The target was the bacterial damage-inducible protein DinB.

Target sequence: MGWCMTTTMSDRFRVWYDYERDCNAKTMTMLESVPRQRRAEPDYPRACAKFAHMVAARWMWLHRLGGIDDRPETRDWVPGDGTVDEIRPHVQRVEAAWSEYLSGVSDDQLARSLEWVGPDGTRRRWAIEELLVQVFGHAWYHRGQIATLVADLGGQAIDTDYIFWSRPEVVG

Starting minibinder sequence: MKLTYREQIFKLIDALYKKARAAGMNGAELLEMAREIQNDPKALKEFVKENVGELSDKQVRDLYEDALEILYFMVIFAGEFND

Every structure described here was computed, and every statement about binding was inferred from those models rather than measured.

The first round combined the replacements F10M, K58L, F77Y and A78S, and predicted binding was reduced. In the binder, Met10 only grazed target Val78, whereas Phe10 had packed against both it and Thr74. Leu58 could not form the salt bridge that Lys58 had made with target Asp43. Tyr77 kept the phenylalanine's contacts and added a hydrogen bond to target Gln134, while Ser78 gave up packing on target Met60 and moved its backbone hydrogen bond from Arg71 to Arg64. No single replacement could be blamed, and the starting design remained the current lead.

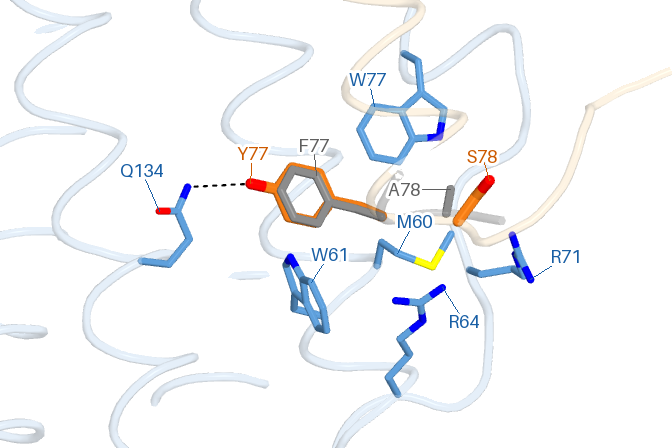
F77Y and A78S near target Met60, Trp61, Arg64, Arg71 and Gln134, with old side chains in gray, new ones in orange and target residues in blue. The close-ups each come from a single predicted structure, whose polar contacts are dashed; some don't hold up in repeat predictions, and the text doesn't count them.

With A28G, in the second round, predicted binding was essentially unchanged. Ala28, in the binder's second helix, had packed against target loop residues Pro119 and Asp120 and shared a backbone hydrogen bond with Pro119. Glycine kept only a faint contact with the loop, suggesting that these interactions contributed little. Ala28 was retained.

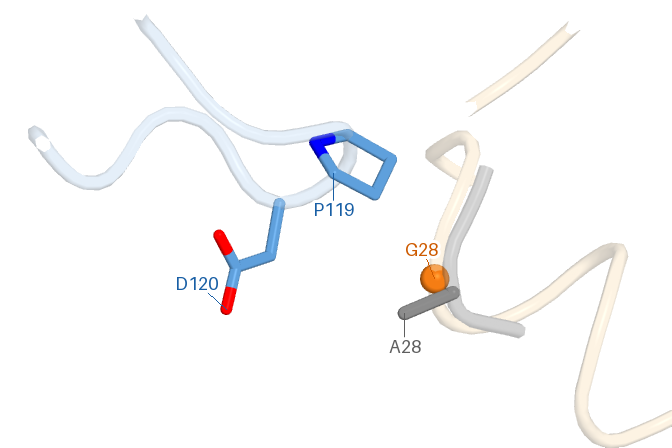
A28G beside target Pro119 and Asp120.

The third round tested A28I, which also left predicted affinity about the same. Isoleucine packed against target Pro119 and Asp120 without the backbone hydrogen bond, and binder Tyr5 gained contact with target Val78. Since neither removing nor enlarging the side chain mattered much, position 28 appeared tolerant of size. The current lead was kept.

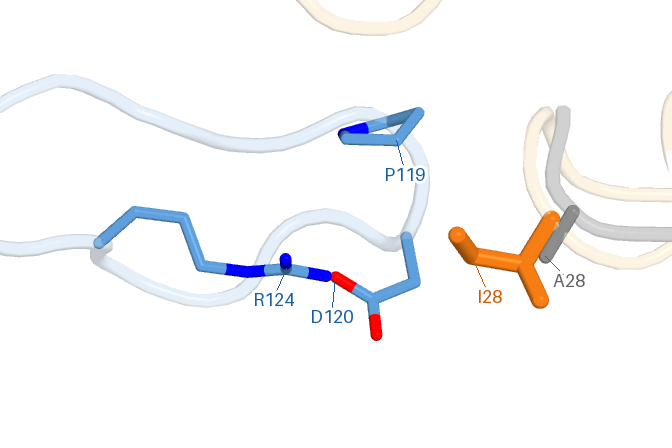
A28I with target Pro119, Asp120 and Arg124.

D62N, in the fourth round, had no appreciable effect on predicted binding. Asp62, in the binder's fourth helix, had formed a salt bridge with target Arg46 but also lay near the like charge of target Asp43. Neutral asparagine still packed on Arg46 and removed both the attraction and the repulsion, which may have offset each other. The bridge from binder Lys58 to target Asp43 also disappeared. The replacement was not adopted.

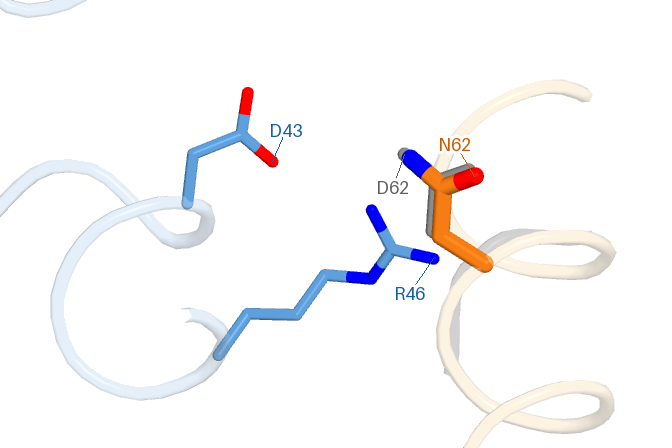
D62N with target Asp43 and Arg46.

In the fifth round, I76E increased predicted affinity. Ile76, near the end of the binder's fourth helix, had packed on target Pro119. Glutamate preserved that packing, as its methylene groups allow, and added a salt bridge to Arg124 on a target strand. Binder Ile70 also gained contact with target Trp77. The added charge pair was the likeliest source of the gain, and this design became the current lead.

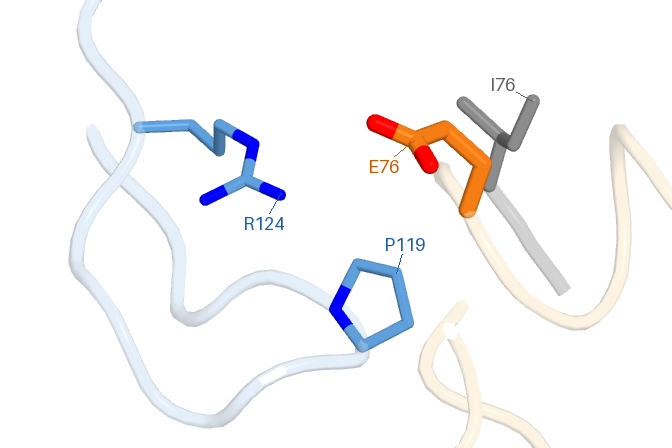
I76E with target Pro119 and Arg124.

The sixth round introduced N26V, and predicted binding stayed about level. Asn26, in a binder loop, had rested against target Asp120, whereas valine only brushed Pro119. Elsewhere, binder Ile9 picked up packing on target Val78. The contact with Asp120 seemed dispensable, but the change offered no advantage and was set aside.

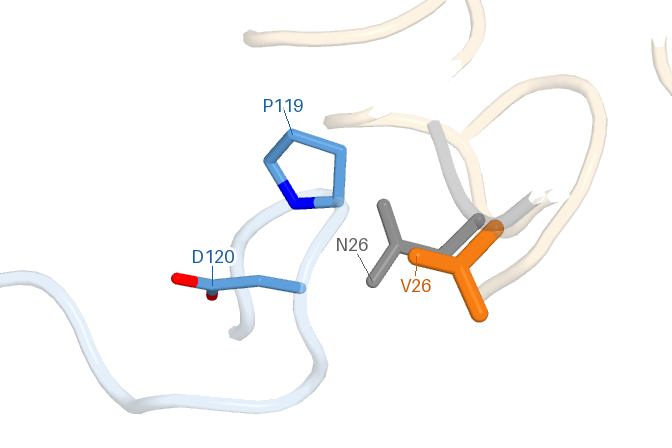
N26V beside target Pro119 and Asp120.

E65D followed in the seventh round, with little change in predicted affinity. Glu65, in the binder's fourth helix, had formed a salt bridge with target Arg46, but the shorter aspartate made no persistent contact with the target. Binder Asp62 and Asp66 were also placed to pair with that arginine, which may explain why the loss was tolerated. Glu65 stayed in the current lead.

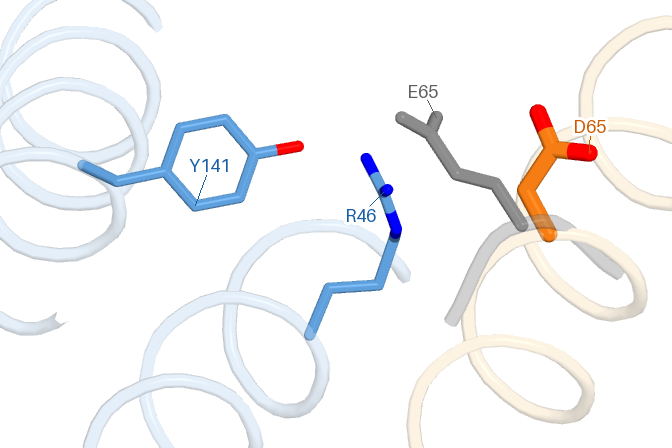
E65D with target Arg46 and Tyr141.

The eighth round made the replacement I70E, and predicted binding was improved. Ile70, in the binder's fourth helix, had packed against target Trp77, while glutamate instead formed a hydrogen bond with His53 on a target helix. The binder's first helix also rearranged its contacts: Thr4 met target Asp81, Arg6 shifted its packing from target Arg75 and Val78 to Ala52, and Phe10 exchanged target Thr74 for Arg75. Engaging His53 plausibly helped, although these shifts may have contributed too. The design was carried forward as the current lead.

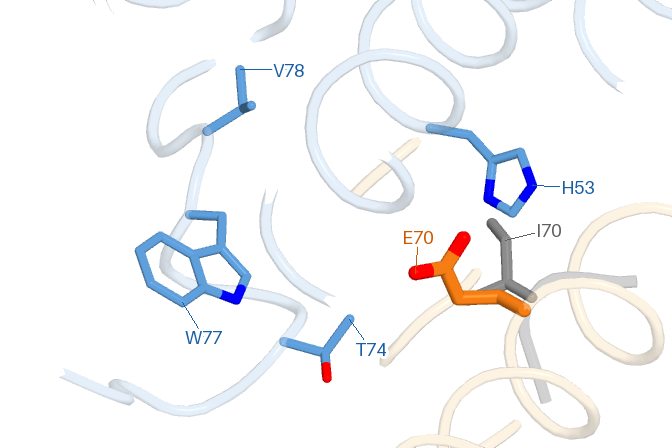
I70E among target His53, Thr74, Trp77 and Val78.

Y5W, in the ninth round, left predicted binding largely as it was. Tyr5, in the binder's first helix, had lain across Pro45, Arg46 and Ala49 of a target helix. Tryptophan kept the first two of these and lost Ala49, so either aromatic ring seemed adequate for this surface. Tyrosine was retained.

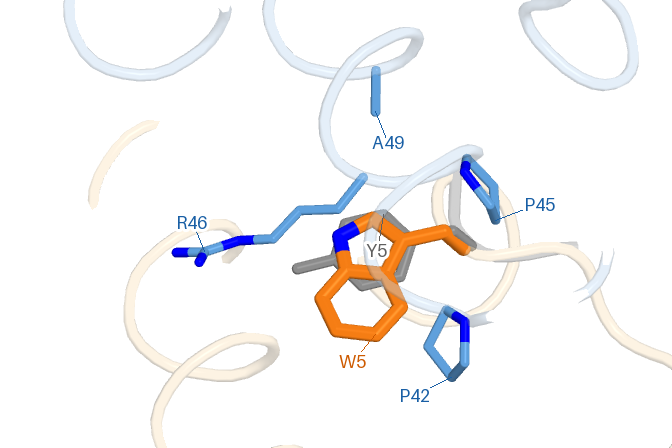
Y5W with target Pro42, Pro45, Arg46 and Ala49.

The tenth round brought together I9K, E69D, E70M and F73L, and predicted affinity increased. Binder Phe73 had packed on target His53, Met60 and Trp61. Leucine lost Trp61 but kept the others and added Ala56, Ala57 and Thr74, suggesting that a smaller, branched side chain fitted this largely nonpolar patch well. Binder Met70 replaced the hydrogen bond to target His53 with packing on His53 and Val78, so an acid was evidently not required there.

Binder Asp69 lost the glutamate's hydrogen bond to target His142, and Lys9, like the isoleucine before it, made only marginal contact. Elsewhere, binder Phe10 regained target Val78, and binder Asn82 formed a hydrogen bond to the backbone of target Pro119. The gain could not be assigned to any one replacement, and all four entered the current lead.

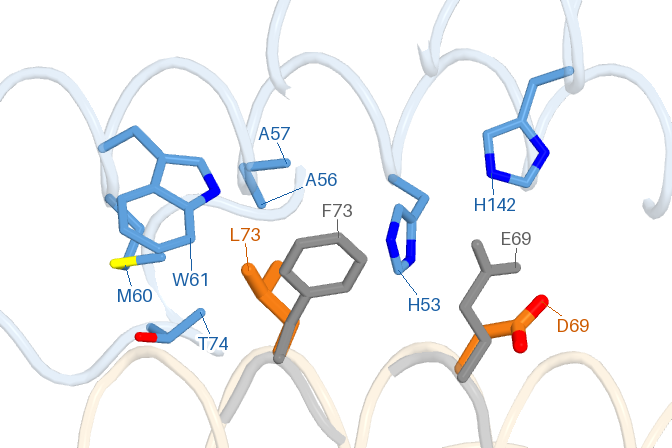
F73L and E69D with target His53, Ala56, Ala57, Met60, Trp61, Thr74 and His142.

Y5E, in the eleventh round, decreased predicted affinity. Glutamate kept only the contact with target Ala49, losing the ring's packing on Pro45 and Arg46, and formed no salt bridge with the arginine. Binder Leu73 also lost target Ala56 and Thr74, although binder Glu80 gained a bridge to target Arg75. Given that tryptophan had been tolerated, position 5 probably needed a broad ring over Pro45 and Arg46. The replacement was discarded.

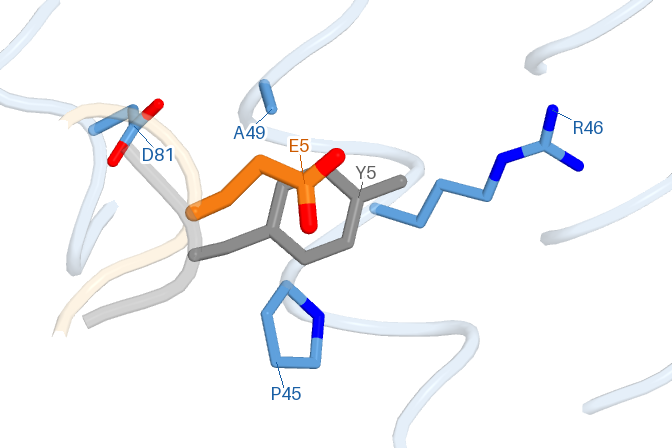
Y5E with target Pro45, Arg46, Ala49 and Asp81.

The twelfth round tested F10E, and predicted binding was reduced. Phe10, in the binder's first helix, had packed against Arg75 and Val78 of the target. Glutamate made only fleeting contact with Arg75, despite their opposite charges, and binder Glu80 came close to the like charge of target Glu73. Lost hydrophobic packing was the likely cause, and the current lead kept Phe10.

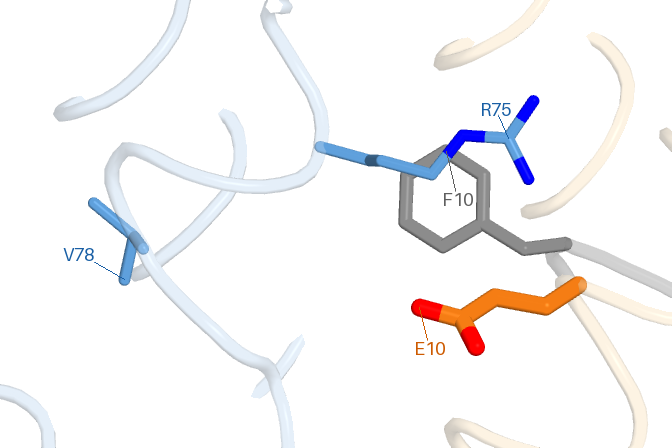
F10E beside target Arg75 and Val78.

In the thirteenth round, L31A, D62E, L73F and N82G together decreased predicted affinity sharply. Restoring binder Phe73 recovered target Trp61 but gave up His53 and Ala56. Gly82, in the binder's terminal loop, lost the asparagine's packing and hydrogen bond with target Pro119, and binder Ala31 lost a faint contact with the same proline. Binder Glu62 behaved much like the aspartate, while binder Ala78 lost its backbone hydrogen bond to target Arg64. A poorer fit at position 73 and a looser hold on Pro119 were both plausible causes, but neither was tested alone. The current lead stood.

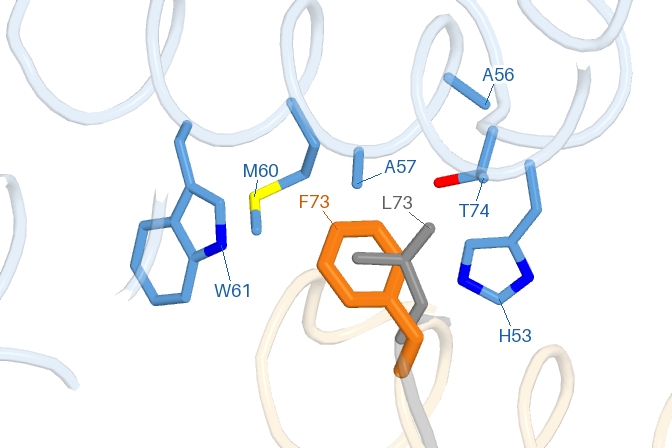
L73F with target His53, Ala56, Ala57, Met60, Trp61 and Thr74.

The fourteenth round combined R6Q, F10R, E76Q and N82Y, and predicted binding was greatly reduced. Arg6, in the binder's first helix, had donated hydrogen bonds to the backbone of target Arg75 and Val78, whereas glutamine merely packed on Ala49 and Val78. Binder Arg10 contacted target Thr74 in place of Arg75 and Val78, and neutral Gln76 lost the salt bridge to target Arg124. Binder Tyr82 made new contacts with target Val117 and Gly118, but these evidently did not compensate. The individual effects could not be separated, and none of the replacements was kept.

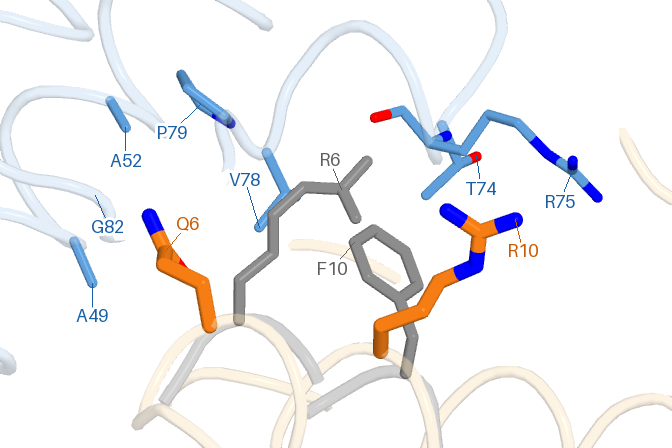
R6Q and F10R with target Ala49, Thr74, Arg75, Val78 and Pro79.

R6N was made alone in the fifteenth round, and predicted affinity decreased. Asparagine bonded to the backbone of target Pro79 instead of Arg75 and Val78, and binder Met70 lost its packing on target Val78. Arginine's long reach and multiple hydrogen bond donors probably held this stretch of target backbone in a way that a short amide could not. Arg6 remained in the current lead.

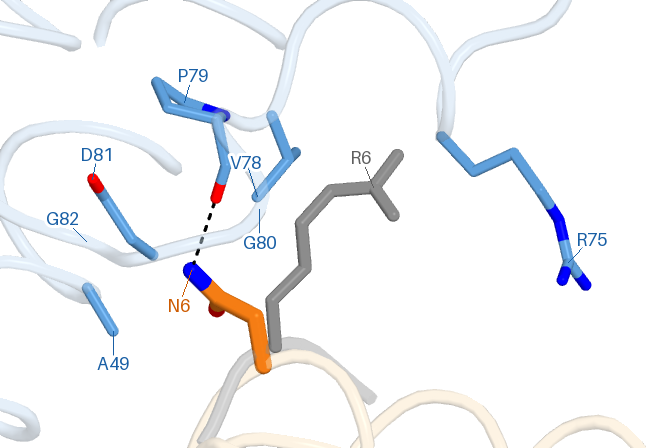
R6N with target Arg75, Val78, Pro79 and Gly80.

With R6E, F10Y, M74L and E76D, in the sixteenth round, predicted binding was reduced. Binder Glu6, whose carboxylate cannot donate hydrogen bonds to backbone carbonyls, only packed on target Ala49 and Val78. The other replacements looked milder: Tyr10 kept the ring's packing and added a hydrogen bond to target Thr74, Leu74 packed on target Met60 rather than Thr74, and Asp76 preserved the bridge to target Arg124. Binder Met70 and Leu73 both lost some packing. Removing Arg6 was a likely contributor in view of the previous round, though its share was uncertain. The current lead was retained.

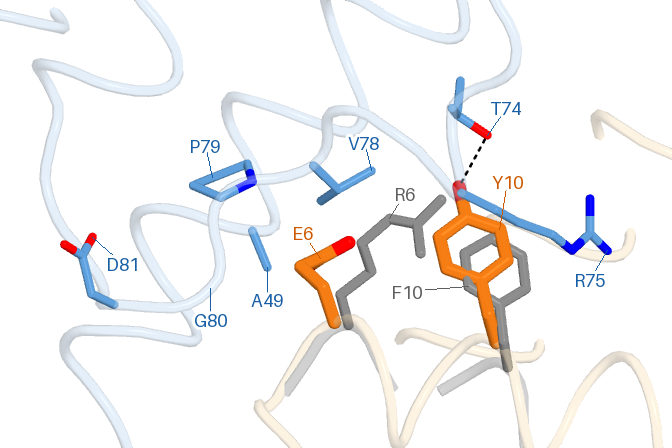
R6E and F10Y with target Ala49, Thr74, Arg75 and Val78.

The seventeenth round introduced D14E, and predicted binding was effectively unchanged. At this position in the binder's first helix, both acids formed a salt bridge with target Arg75, suggesting that either length was sufficient. Binder Arg6 gained a backbone hydrogen bond to target Asp81 but also approached the like charge of Arg75. The replacement was not carried forward.

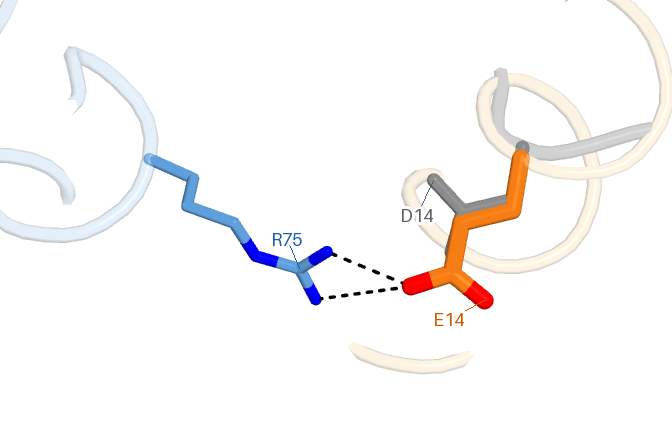
D14E beside target Arg75.

The best design overall was the one from the tenth round, which differed from the start by I9K, E69D, I70M, F73L and I76E. Its predicted binding was greatly improved over the starting design, and its interface was modelled with confidence.

Final sequence: MKLTYREQKFKLIDALYKKARAAGMNGAELLEMAREIQNDPKALKEFVKENVGELSDKQVRDLYEDALDMLYLMVEFAGEFND

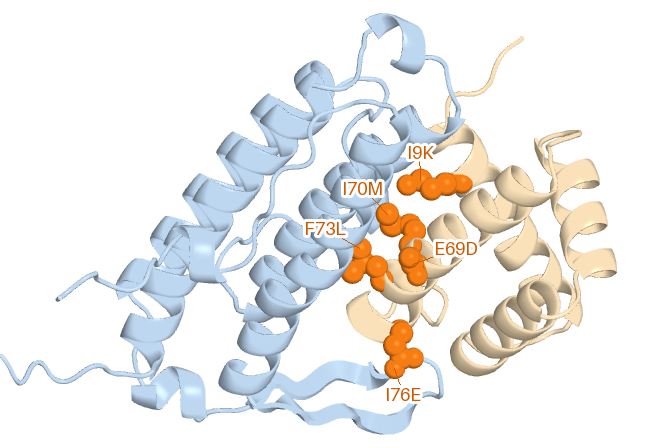
The whole final complex, with the target in pale blue, the binder in pale orange and the side chains that differ from the start as orange spheres.

The predictions favored a binder that engaged this target through its first and fourth helices. In the first helix, they favored an aromatic ring at position 5 over target Pro45 and Arg46, arginine at position 6 to bond to the backbone of target Arg75 and Val78, and phenylalanine at position 10 to pack on those same residues. In the fourth helix, they favored glutamate at position 76, lying against target Pro119 and pairing with Arg124, and a side chain at position 70 that reached target His53, as glutamate and methionine did. Leucine at position 73, against target His53, Ala56, Ala57 and Met60, also appeared favorable, although it was only tested alongside other changes.

Binder positions 14, 26, 28, 62 and 65 tolerated the single replacements tried, and the salt bridges from positions 62 and 65 to target Arg46 each seemed dispensable. The changes to avoid, according to the predictions, were shortening Arg6 to asparagine and exchanging the rings at positions 5 and 10 for acids, even with a target arginine nearby. Removing the charge at position 76 or the side chain at position 82 was also suspect, though each was done only within a combined round.